The target is a DUF599 domain-containing protein, a member of a family named for a domain of unknown function. Its binding site is a largely hydrophobic surface formed by several helices, with a few polar side chains among the nonpolar ones.

Target sequence: MRFRSGSLPDMPAPIPARPDSMPNLPASAAAFSPLDLGALLFFVAAWTGYALSVGRLRGRMVSLSQLMNRQREAWARQMLVRENRVVDTTINASLQNGTAFFASTSLIALGGALTLSRSGDDVLSLFGTLPLGGLATRLTWEIKVAGLAIVFVYAFFKFAWAYRLFNYGAILIGAVPPKGSGASEAEMLRAARRAAAMNTAAGSQFARGQRAFLFALAYLGWFVSPYLLMATTAAVVLVMWRRQFASEVRTALLADDPSLEDAE

The starting binder has 82 residues, arranged as two helices joined by a loop.

Starting sequence: DGIVIIKLILKLIFAKRIKKFLREFLKRLRERQRELKKTADPDNPDENFIINYIGDLIDALEVMIKIFTVIEKQIEKQIEEK

Folding the sequences together gives this model.
Amino acid sequence: MRFRSGSLPDMPAPIPARPDSMPNLPASAAAFSPLDLGALLFFVAAWTGYALSVGRLRGRMVSLSQLMNRQREAWARQMLVRENRVVDTTINASLQNGTAFFASTSLIALGGALTLSRSGDDVLSLFGTLPLGGLATRLTWEIKVAGLAIVFVYAFFKFAWAYRLFNYGAILIGAVPPKGSGASEAEMLRAARRAAAMNTAAGSQFARGQRAFLFALAYLGWFVSPYLLMATTAAVVLVMWRRQFASEVRTALLADDPSLEDAE
Amino acid sequence: DGIVIIKLILKLIFAKRIKKFLREFLKRLRERQRELKKTADPDNPDENFIINYIGDLIDALEVMIKIFTVIEKQIEKQIEEK
């Protein structure tokens, strides 16, 4: 035993007998084809590019997210008109419940991803004695599962954070002075705008979680082929783009108040 | 060649298992969306926010299931040609 503190040894890492006659390449670099790496790059670029475009297309086309942010400000002004906060707390609770659903769904999906990992292990163990590139194939599978799990965990944390921000929004709604309390209209409006700003921040985190979840679903194509990963990634981007810029909800909001398109 | 067939069989197995996983999630999302639509206050536009995000997931899952179905058929054809 080298030293108790330690661990070191030590025995140099058990790089035991080399697994085969091929050069001992790093498994991640040797096991992934250039097409795999290209598909992964496409996936990352599509996710990053979509996330940046949602925030940067503000002057040219009004997204559904931008329209809903304006509705949250309208909500703040309507809150001041109402005699009590029952409607407002009901709206906020509904948003929290929906957010909690997505947080739990992300954990269920993580469990499903781990089940897929076990199914892969079962299949690979049946063929593990065959000359299929054994260790490298198993390692690439494990890396793909780990990446998928990381994306679902990220989505979970974004939904959990959005839930917490909606909870802070509920506190801020309760802190808005009631009509007739002696507070000025300006004081009441500032309090209501703080609540609306919190709900806007919560919505932003929710949107990040939703994007991560959809890209995690697209990631599933990689377990079959890099071509399928690119196809599912493109499909997810198209669905999200359509919801932001061509959805029925967006059309309905613009039809009811065309000035919303011009105001921002 | 025998290695190619085994890899194709592995791809087919994974595609079928992933498609089953997607269908189970689609069923869960449709049930949740149906529940929310039954209790949604039409005077509350922010409840449509969550329903819309579930709709996004449903749309994505439907497209993905179609893509996986096409890929399954393509892989099965390649196995038959061998």

The binder's first helix runs past target F127, S119, A109 and F101, and its second past target L95, F102, Q210, R243 and L228. All structures and effects on binding described here are computed rather than measured.

## Mutant 1: four positions

Carrying I18M, R28N, L29F and F49Y, the binder is predicted to attach to the target about as firmly as the starting design. M18 adds target L116 to its contacts, and F29 reaches beyond target F101 to F102, T105 and F213. However, Y49 loses its hold on target L95, and the shorter N28 grazes less of the target than arginine does. Gains and losses may cancel. The starting design remains the running best.

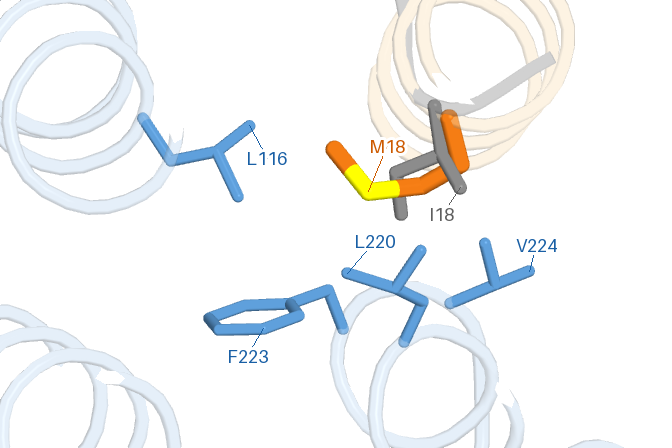
I18M beside target L116, L220, F223 and V224, with the old side chain gray, the new one orange and target residues blue. Here and below, any dashes link polar atoms that lie close in one sampled model; the discussion ignores those that don't recur across predictions.

## Mutant 2: both helices

The mutant combining R32L, G55A, F68W and I71L may well bind less tightly than the running best, according to the prediction. L32 still meets target F101, while A55 lacks the glycine's backbone hydrogen bond to target R243. The bulkier W68 adds target L220 and V224, and L71 also reaches V224. Nearby, binder F14 shifts from target G120 and V123 toward F223 and V224, and binder R17 stops packing against target S119. The extra bulk may displace the first helix, though no single substitution can be blamed. None is kept.

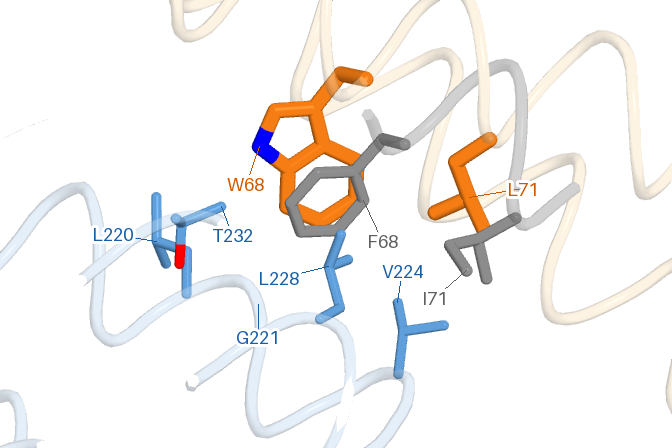
F68W and I71L with target L220, G221, V224, L228 and T232.

## Mutant 3: the first helix

With A15D, F21S, L22V and L29I, predicted binding falls sharply. The complex cannot be modelled reliably, so only the old contacts offer clues. Binder F21 lies against target A109, G112 and L220, where small residues leave room for a ring that serine cannot replace. D15 would put a charge near target V224, and the β-branched V22 and I29 are less favorable in a helix than leucine. Any of these could contribute, and all are discarded.

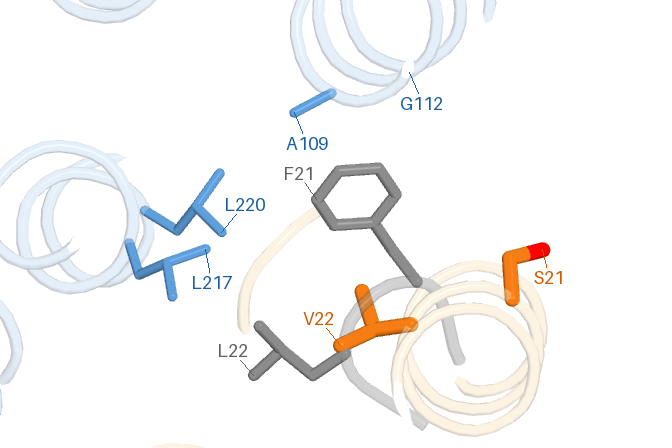
F21S and L22V laid onto the earlier design's pose, with target A109, G112, L217 and L220.

## Mutant 4: position 29

L29F is probably tighter than the running best in the modelled complex. Leucine at this first-helix position touches only target F101, whereas phenylalanine also contacts F102, T105 and F213. The larger ring appears to fill a space among the target's aromatic side chains. Elsewhere, binder N52 gains a backbone hydrogen bond to target R243, and binder F14 leaves target G120.

L29F is carried forward. Since it also occurs in mutant 1, the other three substitutions there seem collectively to have masked its benefit.

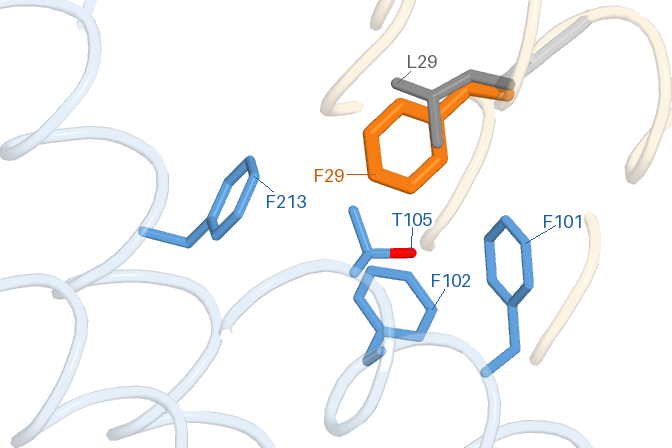
L29F among target F101, F102, T105 and F213.

## Mutant 5: the loop

N44D, applied to this binder, yields predicted binding equivalent to the running best. Both asparagine and aspartate only brush target I91, so the new charge has no evident partner. A few contacts come and go elsewhere with no net effect, and N44 stays.

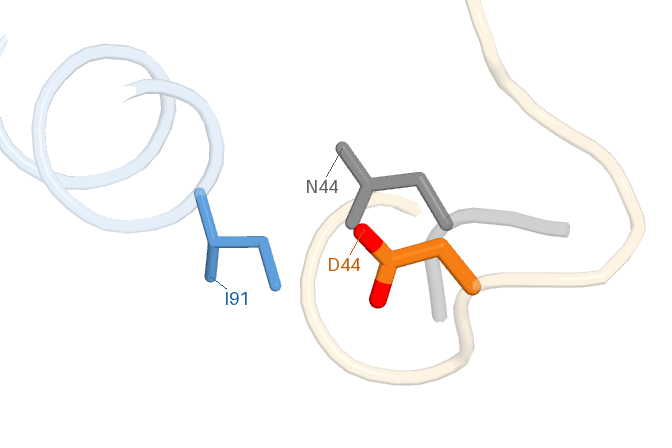
N44D near target I91.

## Mutant 6: positions 14, 47, 53 and 56

Carrying F14I, E47V, Y53K and D56T, the binder is expected to attach more firmly. I14 keeps target W141 and exchanges V123 for F223. V47, like the glutamate before it, hardly reaches target S94. K53 preserves the tyrosine's packing against target F206 and Q210 and its backbone hydrogen bond to Q210, consistent with lysine's long aliphatic stem standing in for the ring. T56 gives up a hydrogen bond to target Q210 and replaces the salt bridge to target R243 with a hydrogen bond.

These contacts do not clearly explain the gain, and the credit belongs to the group. All four substitutions join the running best.

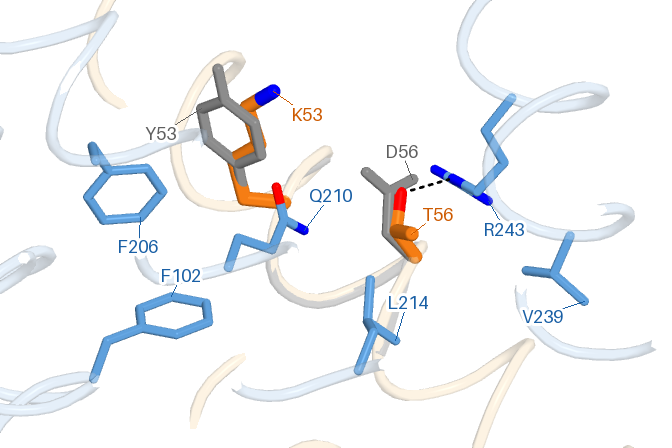
D56T and Y53K with target F102, F206, Q210, L214, V239 and R243.

## Mutant 7: position 46

Taken alone, D46Q may well leave binding as tight as that of the running best, by the prediction. Either side chain, near the start of the second helix, rests against target I91 and L95. This contact seems not to depend on charge, and D46 is retained.

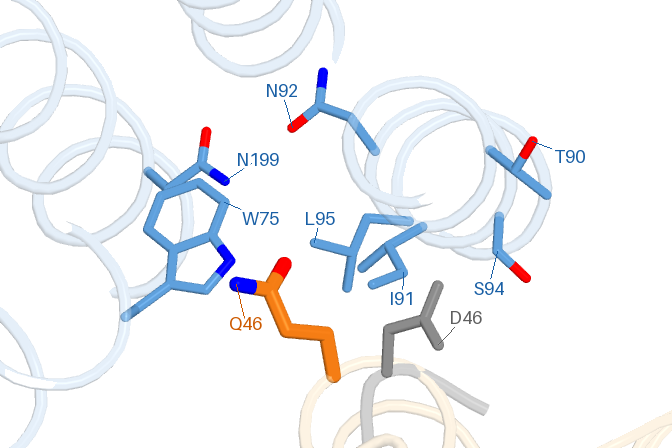
D46Q and its surroundings, including target I91, S94 and L95.

## Mutant 8: positions 17, 47, 55 and 60

With R17M, V47T, G55A and A60I, predicted binding stays put. M17 loses the arginine's hydrogen bond to target S119 but packs against S119 and L116. I60 fills out against target L214, V236 and V239, where alanine makes little contact. T47 and A55 remain marginal to the interface. Added packing may offset the lost hydrogen bond, but the running best is unchanged.

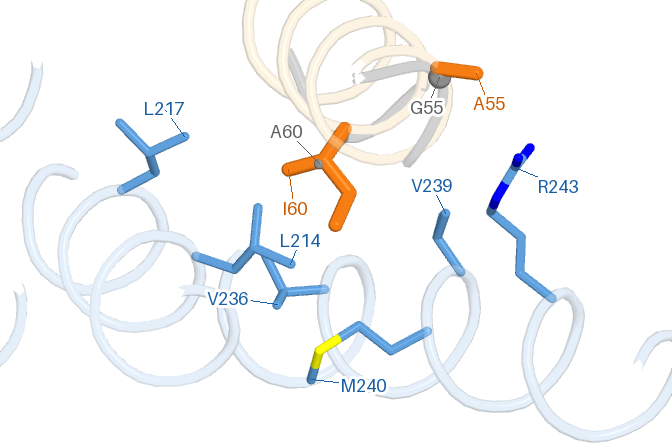
A60I and G55A with target L214, L217, V236, V239, M240 and R243.

## Mutant 9: positions 10, 50, 55 and 56

The combination of L10M, I50N, G55D and T56D is probably indistinguishable from the running best in predicted affinity. M10 keeps target V123 and F127. N50 trades packing against target L95, G98 and F206 for hydrogen bonds to target S94, while D55 scarcely touches target R243. D56 restores the salt bridge to R243 and the hydrogen bond to target Q210. Thus more polar bonds need not improve a design, perhaps because here they come with a loss of hydrophobic contact. The set is not adopted.

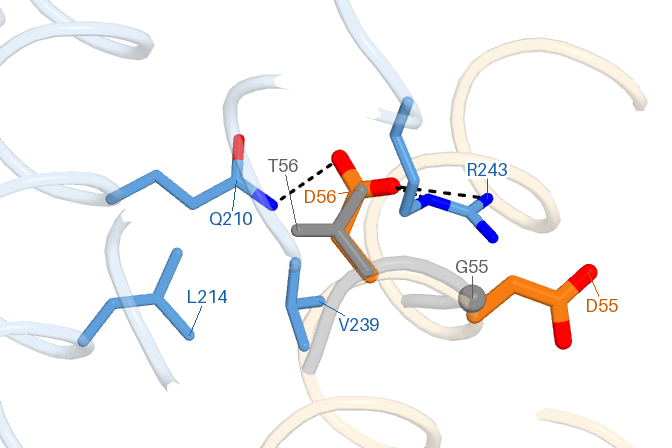
T56D and G55D with target Q210, L214, V239 and R243.

## Mutant 10: position 41

D41E yields a binder predicted to match the running best. Neither acid makes lasting contact with the target from this loop position, so an extra methylene has little to act on. D41 remains.

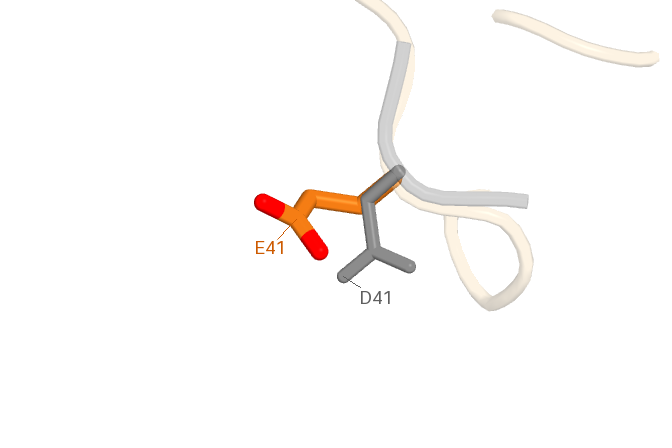
D41E, with no target residue close enough to be drawn.

## Mutant 11: position 52

Carrying N52D, the binder is expected to attach with about equal firmness. The backbone hydrogen bond to target R243 persists, and the side-chain hydrogen bond becomes a salt bridge. The cost of desolvating a charge may absorb the benefit, particularly as binder D59 already pairs with this arginine. N52 is kept.

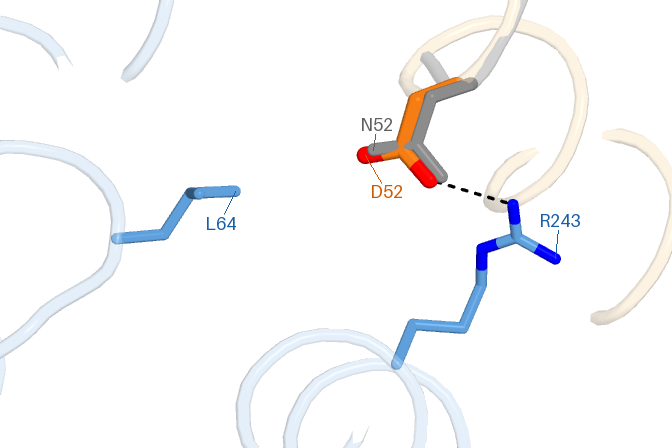
N52D with target L64 and R243.

## Mutant 12: aromatic side chains

The mutant bearing R17W, F25Y, R32Y and I54H may well bind less tightly than the running best, as modelled. W17 no longer engages target S119 or any other steady partner. Y25 gains a hydrogen bond to the backbone of target A109 but loses target F213. Y32 adds a hydrogen bond to the backbone of target G98, and H54 keeps target F102, now with a more polar side chain.

Meanwhile, binder F21 loses target G112, and binder R28 loses its hydrogen bonds to target S104 and T105. The first helix appears to sit less well despite the new bonds, although the cause cannot be isolated. The substitutions are dropped.

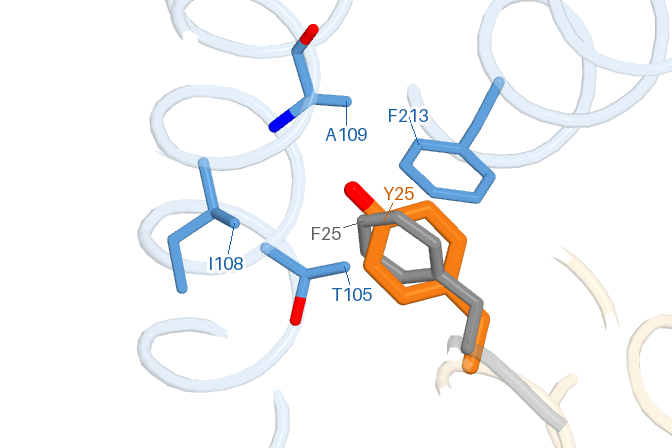
F25Y with target T105, I108, A109 and F213.

## Mutant 13: position 44

With N44D on the current background, predicted binding holds steady. Aspartate skims target S94 as well as I91, and binder R17 regains a hydrogen bond to the backbone of target S119. As in mutant 5, the loop seems indifferent to this charge, and N44 stays.

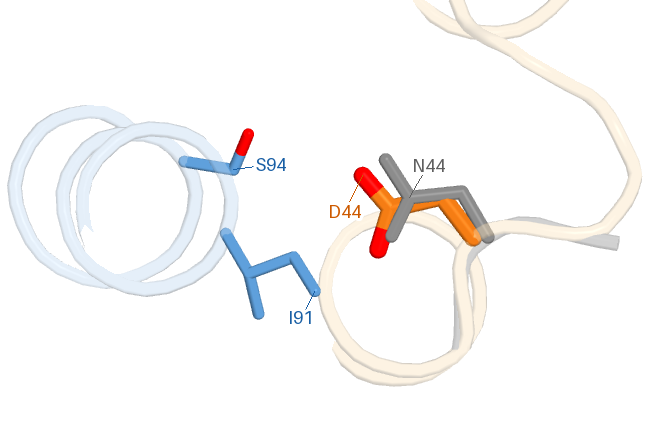
N44D near target I91 and S94.

## Mutant 14: positions 14, 55, 57 and 63

I14V, G55Y, L57M and V63I together are probably level with the running best in predicted binding. V14 retains target W141 and F223, and M57 preserves the leucine's contacts with target F102, Q210, F213 and L214. Y55 now leans on target R243, and I63 on target V239. Against this, binder N52 loses its hydrogen bonds to R243, and binder F29 loses target F213. The changes may balance, and none is carried forward.

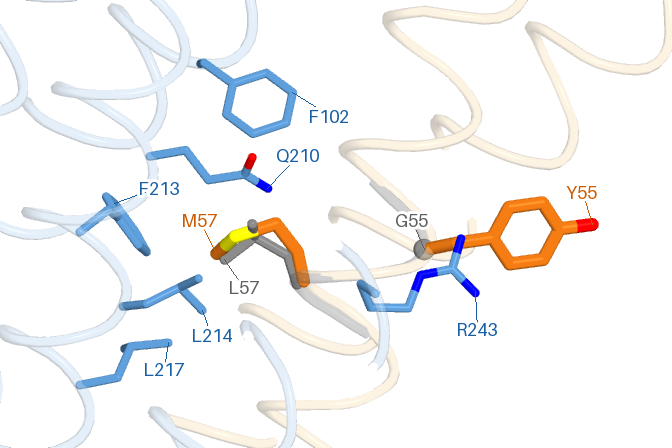
L57M and G55Y with target F102, Q210, F213, L214, L217 and R243.

## What the target wants

The best design overall is mutant 6, which carries F14I, L29F, E47V, Y53K and D56T. It is predicted to bind far better than the start, with a confidently modelled interface.

Final sequence: DGIVIIKLILKLIIAKRIKKFLREFLKRFRERQRELKKTADPDNPDVNFIINKIGTLIDALEVMIKIFTVIEKQIEKQIEEK

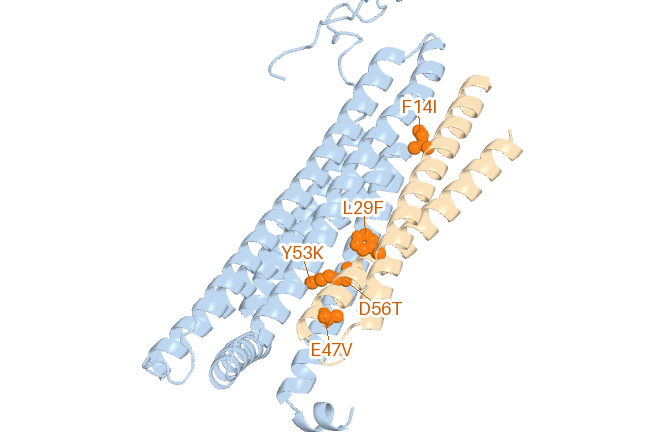
The final complex, with the target pale blue, the binder pale orange and side chains that differ from the start as orange spheres.

The predictions favor a continuous hydrophobic face on both helices. The clearest preference is phenylalanine at binder position 29, against target F101, F102, T105 and F213. Binder F21 and F25 extend this face over target A109, while L10, I14 and I18 continue it toward target F127, W141 and L116. On the second helix, nonpolar side chains at 54, 57, 61, 64, 68 and 71 cover the surface from target F102 to L228.

Polar contacts supplement this packing: binder R17 with target S119, R28 with target S104 and T105, and N52, T56 and D59 with target R243. Adding negative charge near R243 brings no predicted gain, nor do the loop substitutions tested. The changes to avoid, with the caution that each was tested only in a group, include shrinking binder F21, enlarging F68, replacing R32, and placing polar rings at 25 and 54.